The target is the DUF3846 domain-containing protein from Lachnospiraceae, and the binder is a 70-residue minibinder.

Target sequence: MVKTIKITTGNQISIVELLDWSLKEKAKAIGAEYLEVVRTKRMYDFFGDMVVMLIDDSGFAENKPVNPVASYFYGVDEHGGIIAGDILLGMERSPYNFPLKHPEAVKRLLMERFPSLWEV

Starting binder sequence: SIRRKIKKIIKKLARSGSPQGINLAFQLQEALQQNDEAALAFFRQNYDAIQEALAEYKKRGGDDDDDDDQ

Predicted structure:
């Protein structure tokens, strides 16, 4: 069992528990067929570590809603590019990724920065 | 598959940030929802505009060029 953070297009943040860190389990958690790993300078500046977004690479093509927090980390206010669908957060040590080291602390940090995020 | 390649193009267009790219992403997505032939027709009809928008995506270090065009 491994834990990480999921952020939905409805701004719901949660710590999710996966059976393992396989591509199948990560993709299942966000309803994706294929994943893409997205890393930006804004994310590094915010987290102070190599935190990455794991996203549905077909999310927009399948008419999934825009993810506001993911699009912010992508830089939508600077270049207009968007990310659609739910996302997971992970760590990267190239070429590998792994679950967040401190999901509870990262969740608190995100909720303080983004008041629109809510949890169950 | 051709459907998979079109979905990747839609993604890149939505990530391009240009107003033309975003509009093309929506139009190509709508065409793909109809069928693969409609999406291919749209792609052919708008090839130059699509390539211009994809260049904006690549400027930001997007995607590793999984589609090798010679």
């Amino acid at each position: 069992m491994v834990k990480t953070i999921k952020i939905t297009t409805g701004n719901q943040i949660s710590i999710v528990e996966l059976l393992d860190w396989s591509l199948k389990e990560k993709a299942k958690a966000i309803g994706a067929e294929y994943l893409e790993v997205v890393r930006t300078k804004r994310m590094y500046d915010f987290f102070g570590d190599m935190v990455v977004m794991l996203i549905d690479d077909s999310g927009f093509a399948e008419n999934k809603p825009v993810n506001p927090v993911a699009s912010y980390f992508y830089g939508v206010d600077e270049h207009g590019g968007i990310i659609a669908g739910d996302i997971l957060l992970g760590m990267e040590r190239s070429p590998y990724n792994f679950p967040l080291k401190h999901p509870e602390a990262v969740k608190r940090l995100l909720m303080e920065r983004f008041p629109s995020l809510w949890e169950v | 598959s051709i459907r998979r390649k079109i979905k990747k193009i839609i993604k890149k267009l939505a990530r391009s940030g240009s107003p033309q790219g975003i509009n093309l992403a929506f139009q190509l997505q709508e065409a793909l929802q109809q069928n693969d032939e409609a999406a291919l027709a749209f792609f052919r009809q708008n090839y130059d505009a699509i390539q211009e928008a994809l260049a904006e995506y690549k400027k930001r270090g997007g995607d590793d060029d999984d589609d090798d065009d010679q």

Structures and binding effects alike are computed, not measured, and could be wrong.

Trial 1 makes the replacement A14L in the binder's first helix, and predicted affinity falls sharply. In the starting design A14 lies against the target's F60, and its backbone hydrogen-bonds with the backbone of the target's I82. With leucine the model no longer settles on a binding arrangement. Leucine is much bulkier than alanine, so the likely reason is a lack of room. The starting design remains the best design so far.

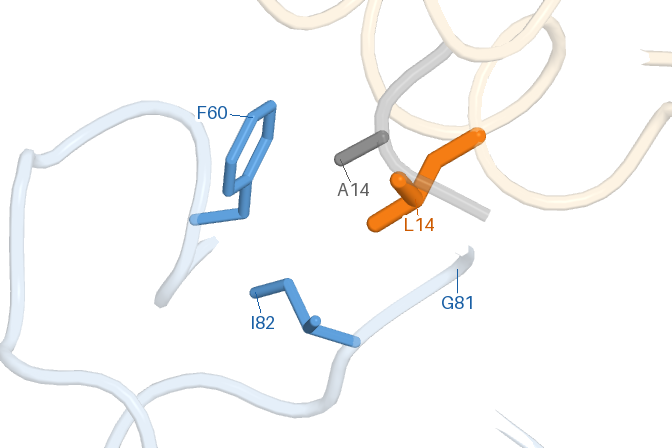
A14L in close-up, with the old side chain gray, the new one orange and the target's F60, G81 and I82 blue. Here and below, any dashes link polar atoms that lie close in one sampled model; a bond that most other predictions lack is treated as absent in the text.

Trial 2 combines A14L with two replacements in the acidic tail, D65N and D67Q. The set is computed to be strongly unfavorable, and again no reliable arrangement emerges. Neither D65 nor D67 has a steady target contact beforehand, so the tail offers little to explain the result. Since A14L alone gives the same outcome, it may account for this one too, leaving the tail replacements unjudged. Nothing is carried forward.

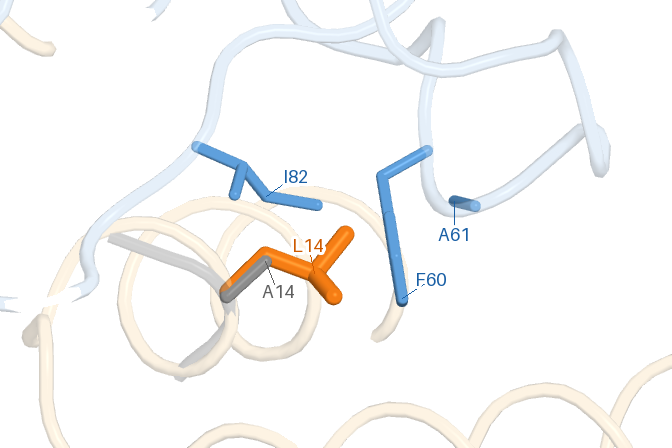
A14L in close-up, the variant laid onto the earlier design's pose, with the target's F60, A61 and I82.

Trial 3 makes the replacement R60N in the third helix, a predicted loss of plain size. R60 rests against the target's H79, and N60 still does. Elsewhere, the binder's R4 gives up its hydrogen bond to the target's S58, and R15 its contact with I83. Asparagine is shorter and uncharged, which may weaken this edge of the interface, though the contact with H79 itself survives. The best design so far keeps R60.

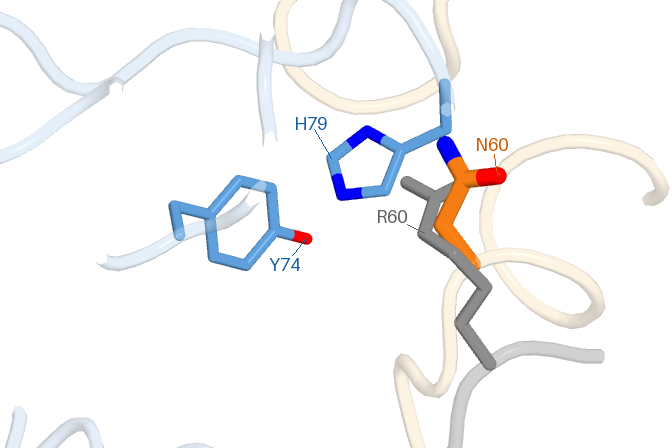
R60N in close-up, with the target's Y74 and H79.

Trial 4 pairs R15K, near the end of the first helix, with G17K in the loop that follows. Predicted affinity falls by a large margin. R15 forms a salt bridge with the target's E36 and lies against Y74 and I83, while G17 only grazes H79, G80 and G81. With both lysines the model finds no dependable arrangement. Lysine keeps the positive charge of R15, so charge alone does not explain the loss, and the pair cannot be separated. The best design so far is unchanged.

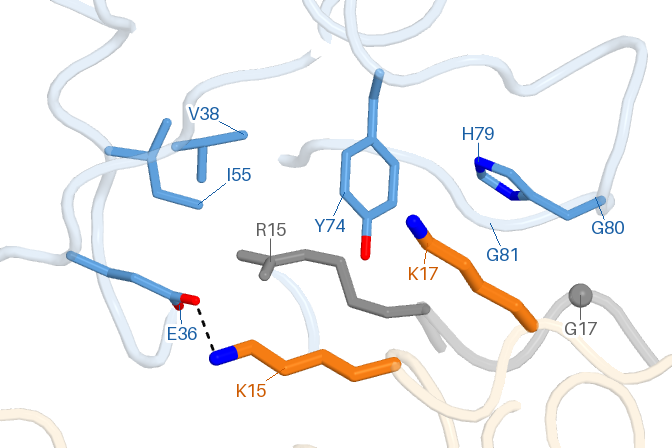
R15K and G17K in close-up, with the target's E36, V38, I55, Y74, H79, G80 and G81.

Trial 5 tests F26I and Q33R, both in the second helix, and predicted affinity stays about level. F26 sits against the target's F60, and so does I26. Position 33 has no steady target contact before or after. One greasy side chain standing in for another probably explains the small effect, although R15 loses its contact with I83. The pair is not carried forward.

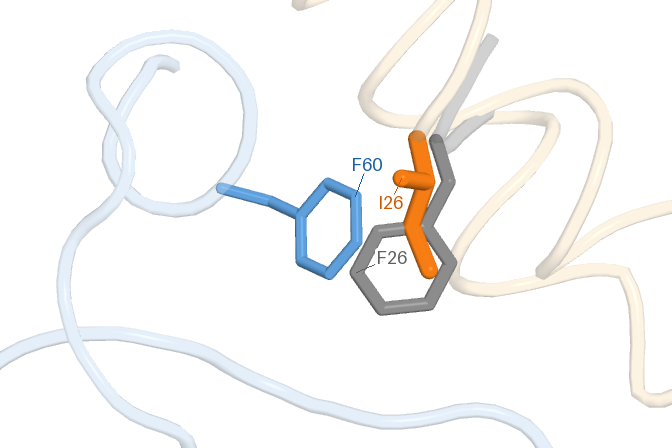
F26I in close-up, with the target's F60.

Trial 6 brings together Q29R in the second helix and D66T and D67Q in the tail, and the set is computed to be strongly favorable. Q29 already hydrogen-bonds to the backbone of the target's F60 and touches A61 and N63. R29 keeps all of this, adds a hydrogen bond to N63 and also lies against F60. In the tail, T66 pairs backbone to backbone with V37, the side chain of Q67 hydrogen-bonds to the backbone of L35, and D68 gains a salt bridge with K26 and contacts with L35 and V37. Fewer acids in the tail may ease its approach to a strand that carries E36, but no single replacement can be given the credit. All three are carried forward.

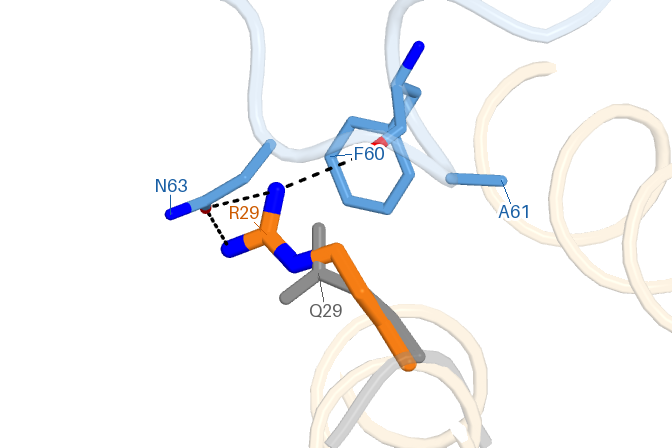
Q29R in close-up, with the target's F60, A61 and N63.

Trial 7 makes the replacement D65N, in the loop just before the tail strand, and predicted affinity rises again, by a plain step. D65 is an acid lying close to another acid, the target's E36. N65 instead pairs backbone to backbone with R39, and the neighboring T66 gains a hydrogen bond to E36 and contacts with E36 and V38. D68 loses its salt bridge with K26 and its contacts with L35 and V37, so the gain has a cost. Removing a repulsion between like charges is the likely reason. N65 joins the best design so far.

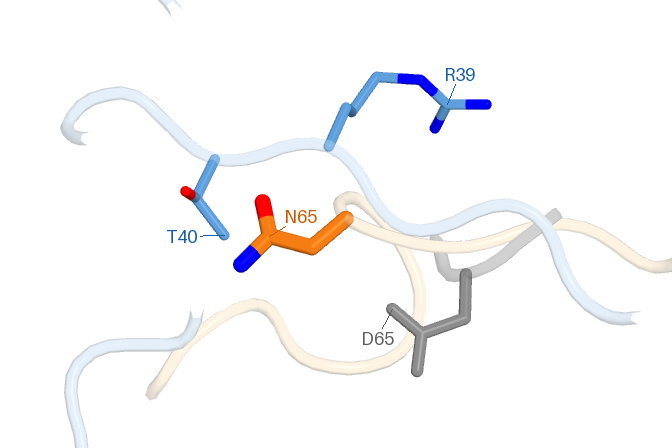
D65N in close-up, the old binder laid onto the new pose, with the target's R39 and T40.

Trial 8 returns to the first helix with R15A, a large predicted loss. A15 still touches the target's Y74, but the salt bridge with E36 is gone, and so is the contact with I83. R4 also loses its hydrogen bond to S58, K11 its contact with D57, and D68 now lies near E36, acid beside acid. The missing positive charge opposite E36 is the probable cause. R15 stays.

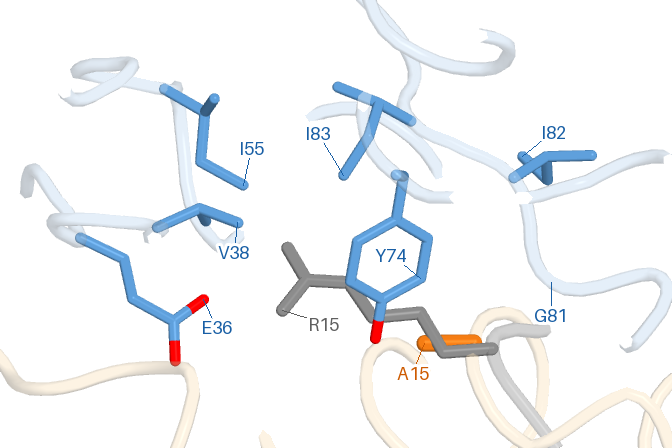
R15A in close-up, with the target's E36, V38, I55, Y74, G81, I82 and I83.

Trial 9 combines G17L in the loop, F26W in the second helix and D68S in the tail, and predicted affinity drops steeply. The binder is now placed differently on the target. The backbone of L17 hydrogen-bonds to the target's N11 and its side chain meets P68, V69, Y72, F114 and S116, while W26 spreads over F60, V76, G80, G81 and I82. S68 has no steady contact. Two larger greasy side chains may favor this other placement, but the three replacements cannot be told apart. None is kept.

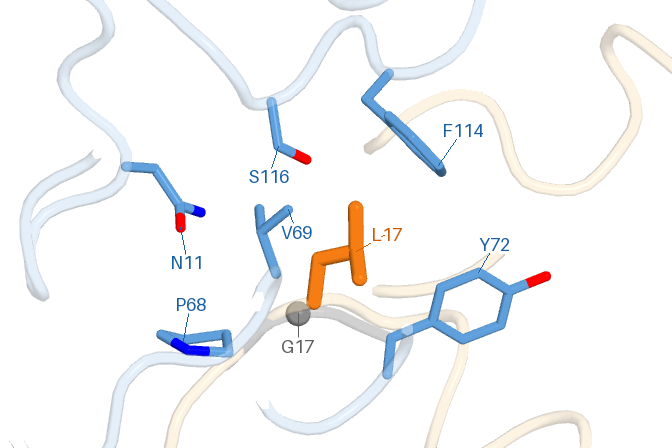
G17L in close-up, the old binder laid onto the new pose, with the target's N11, P68, V69, Y72, F114 and S116.

Trial 10 makes the replacement D68A alone, and predicted affinity hardly moves. D68 lies close to the target's D57, a pairing of like charges, while A68 only grazes L35 and E36. Relief from repulsion might have been expected to help. Perhaps the repulsion is weak here, but the contacts do not settle it. D68 remains.

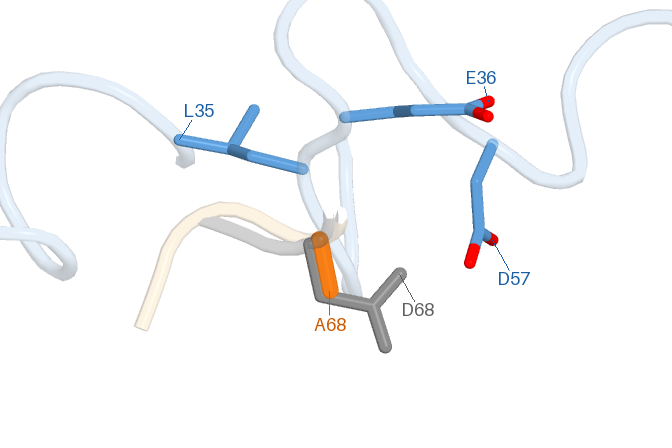
D68A in close-up, with the target's L35, E36 and D57.

Trial 11 makes the replacement K11L in the first helix, which is computed to be strongly unfavorable. K11 forms a salt bridge with the target's E36 and lies against both E36 and D57. L11 keeps only the contact with D57. Further off, R60 loses its hydrogen bond to H79, and N65 and Q67 lose theirs with R39. An uncharged side chain facing two acids is a plausible reason for the loss. K11 stays.

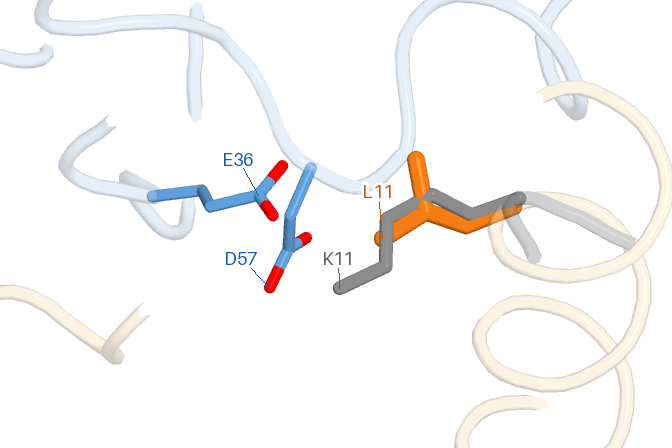
K11L in close-up, with the target's E36 and D57.

Trial 12 joins K7Y and I10M, one helical turn apart in the first helix, and the result is a large predicted loss. K7 makes a salt bridge with the target's E62 and touches A61; Y7 touches A61 and S58 but has no charge to offer E62. M10 keeps the contacts of I10 with F60 and A61. K11 also loses its contact with D57. The broken salt bridge is the clearest change, though the pair is not separated. Neither replacement is carried forward.

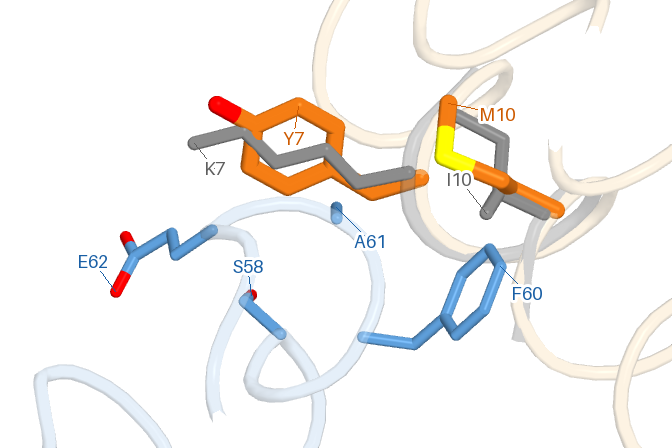
K7Y and I10M in close-up, with the target's S58, F60, A61 and E62.

Trial 13 makes the replacement R4F near the start of the first helix, and predicted affinity falls by a plain amount. R4 touches the target's Y34, forms a salt bridge with D57 and hydrogen-bonds to S58. F4 keeps only Y34. The binder's K8 and K11 both pick up salt bridges with D57, which may soften the loss without making it good. R4 stays in the best design so far.

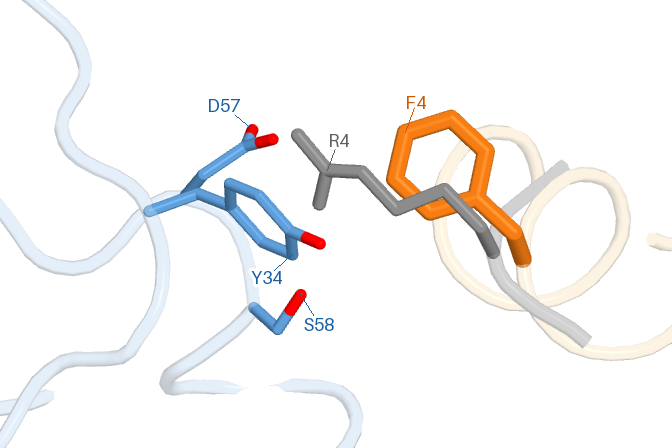
R4F in close-up, with the target's Y34, D57 and S58.

Trial 14 changes three places at once, K8L in the first helix, G17N in the loop and R60F in the third helix, with no real change in predicted affinity. L8 grazes the target's D57 just as K8 does. N17 gains a contact with H79, while F60 of the binder makes no steady contact where R60 had touched and hydrogen-bonded to H79. One may offset the other, but the set does not show it. The best design so far stands.

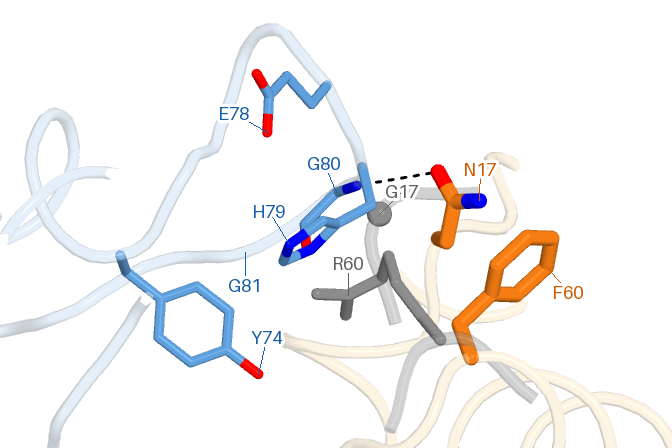
G17N and R60F in close-up, with the target's Y74, E78, H79, G80 and G81.

Trial 15 pairs R4E with I10K in the first helix, and predicted affinity falls heavily, with no trustworthy arrangement. R4 bonds to the target's D57 and S58, and I10 rests on F60 and A61. Glutamate would bring an acid toward D57, and lysine a charge toward a greasy patch. Either could be to blame, or both. Neither is kept.

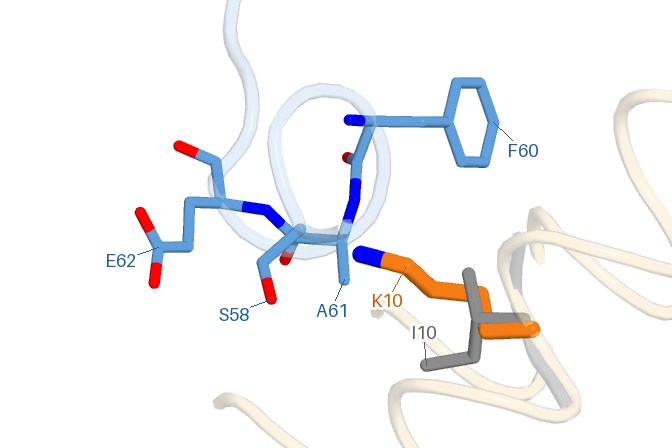
I10K in close-up, the variant laid onto the earlier design's pose, with the target's S58, F60, A61 and E62.

Trial 16 combines F26V in the second helix with Q67H in the tail strand, a predicted gain of plain size. V26 only grazes the target's F60, where F26 had rested on it. H67 keeps the backbone pairing with V37, adds contact with V37 and hydrogen-bonds to E92, giving up the links of Q67 to R39 and to the backbone of P95. The new polar bond to an acid may be what helps, but the two replacements are not isolated. Both are carried forward.

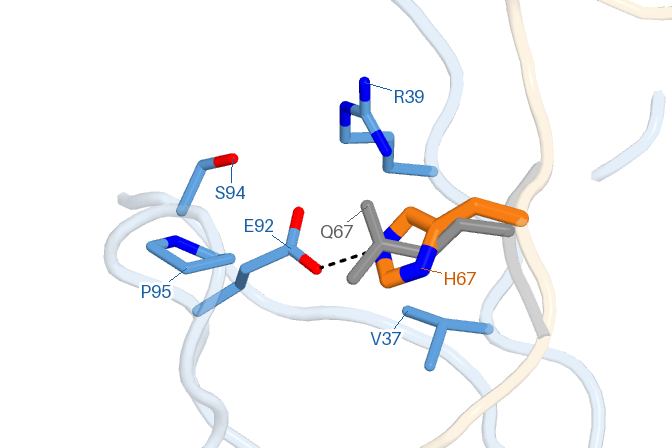
Q67H in close-up, with the target's V37, R39, E92, S94 and P95.

Trial 17 makes the replacement R15S, and a large predicted loss follows. S15 gains a hydrogen bond to the target's Y74 and still touches it, but the salt bridge with E36 disappears. The backbone bond between A14 and I82 goes too, as does the hydrogen bond from R60 to H79. A small neutral side chain cannot replace the charge facing E36, which is the likely reason. R15 stays.

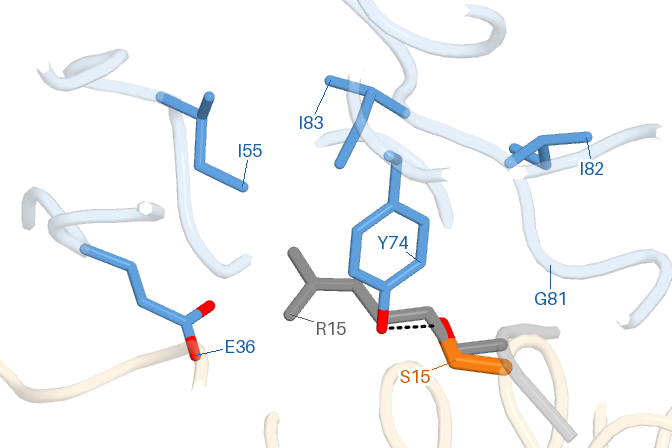
R15S in close-up, with the target's E36, I55, Y74, G81, I82 and I83.

Trial 18 pairs K11R in the first helix with R29K in the second, and the pair is computed to be unfavorable, by a plain margin. R11 keeps the salt bridge with the target's E36 and adds a hydrogen bond to the backbone of D57. K29 keeps its contacts with F60, A61 and N63 and the hydrogen bond to N63, but loses the one to the backbone of F60. That lost bond may matter, though the pair hides which replacement is responsible. Neither is carried forward.

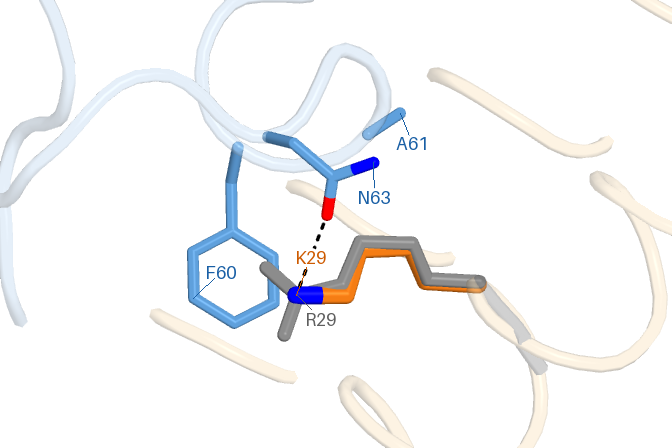
R29K in close-up, with the target's F60, A61 and N63.

The overall best is therefore the design from trial 16, which differs from the start by F26V, Q29R, D65N, D66T and D67H. Its predicted affinity is far higher than that of the starting design.

Final binder sequence: SIRRKIKKIIKKLARSGSPQGINLAVQLREALQQNDEAALAFFRQNYDAIQEALAEYKKRGGDDNTHDDQ

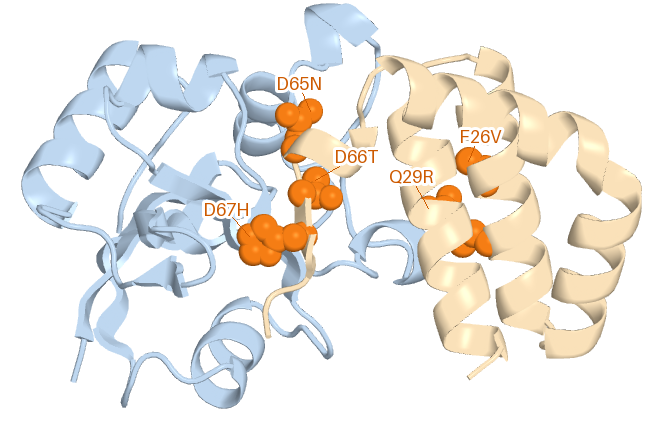
The whole final complex, with the target pale blue, the binder pale orange and the side chains that differ from the start as orange spheres.

What the predictions favor for this target is a positively charged first helix facing its acids. R15, opposite E36, is the firmest case: alanine and serine each bring a large predicted loss, and lysine fares no better, though it was tried only alongside G17K. K11 also serves E36, and leucine there is strongly disfavored. R4 suits D57 and S58 better than phenylalanine does, and K7 appears useful opposite E62, though its replacement came paired with another.

Between these charges, the helix needs a close, greasy fit. Position 14 should stay as small as alanine, since leucine alone undoes the predicted binding. Position 10 seems to want an uncharged, greasy side chain against F60 and A61, a lesson less certain because its replacements never came alone. Position 26 accepts isoleucine or valine in place of phenylalanine, so a large aromatic is not needed there. At position 29, a long side chain that can hydrogen-bond around F60 and N63 looks valuable, with arginine in the best design.

The tail works best as a strand alongside the target's residues 35 to 39, with polar, uncharged side chains at 65 and 66 and a hydrogen-bonding one at 67. An acid at 65, near E36, is best avoided, whereas the acid at 68 seems to do little harm. Position 60 remains open: asparagine alone is unfavorable, yet phenylalanine within a set of three is neutral.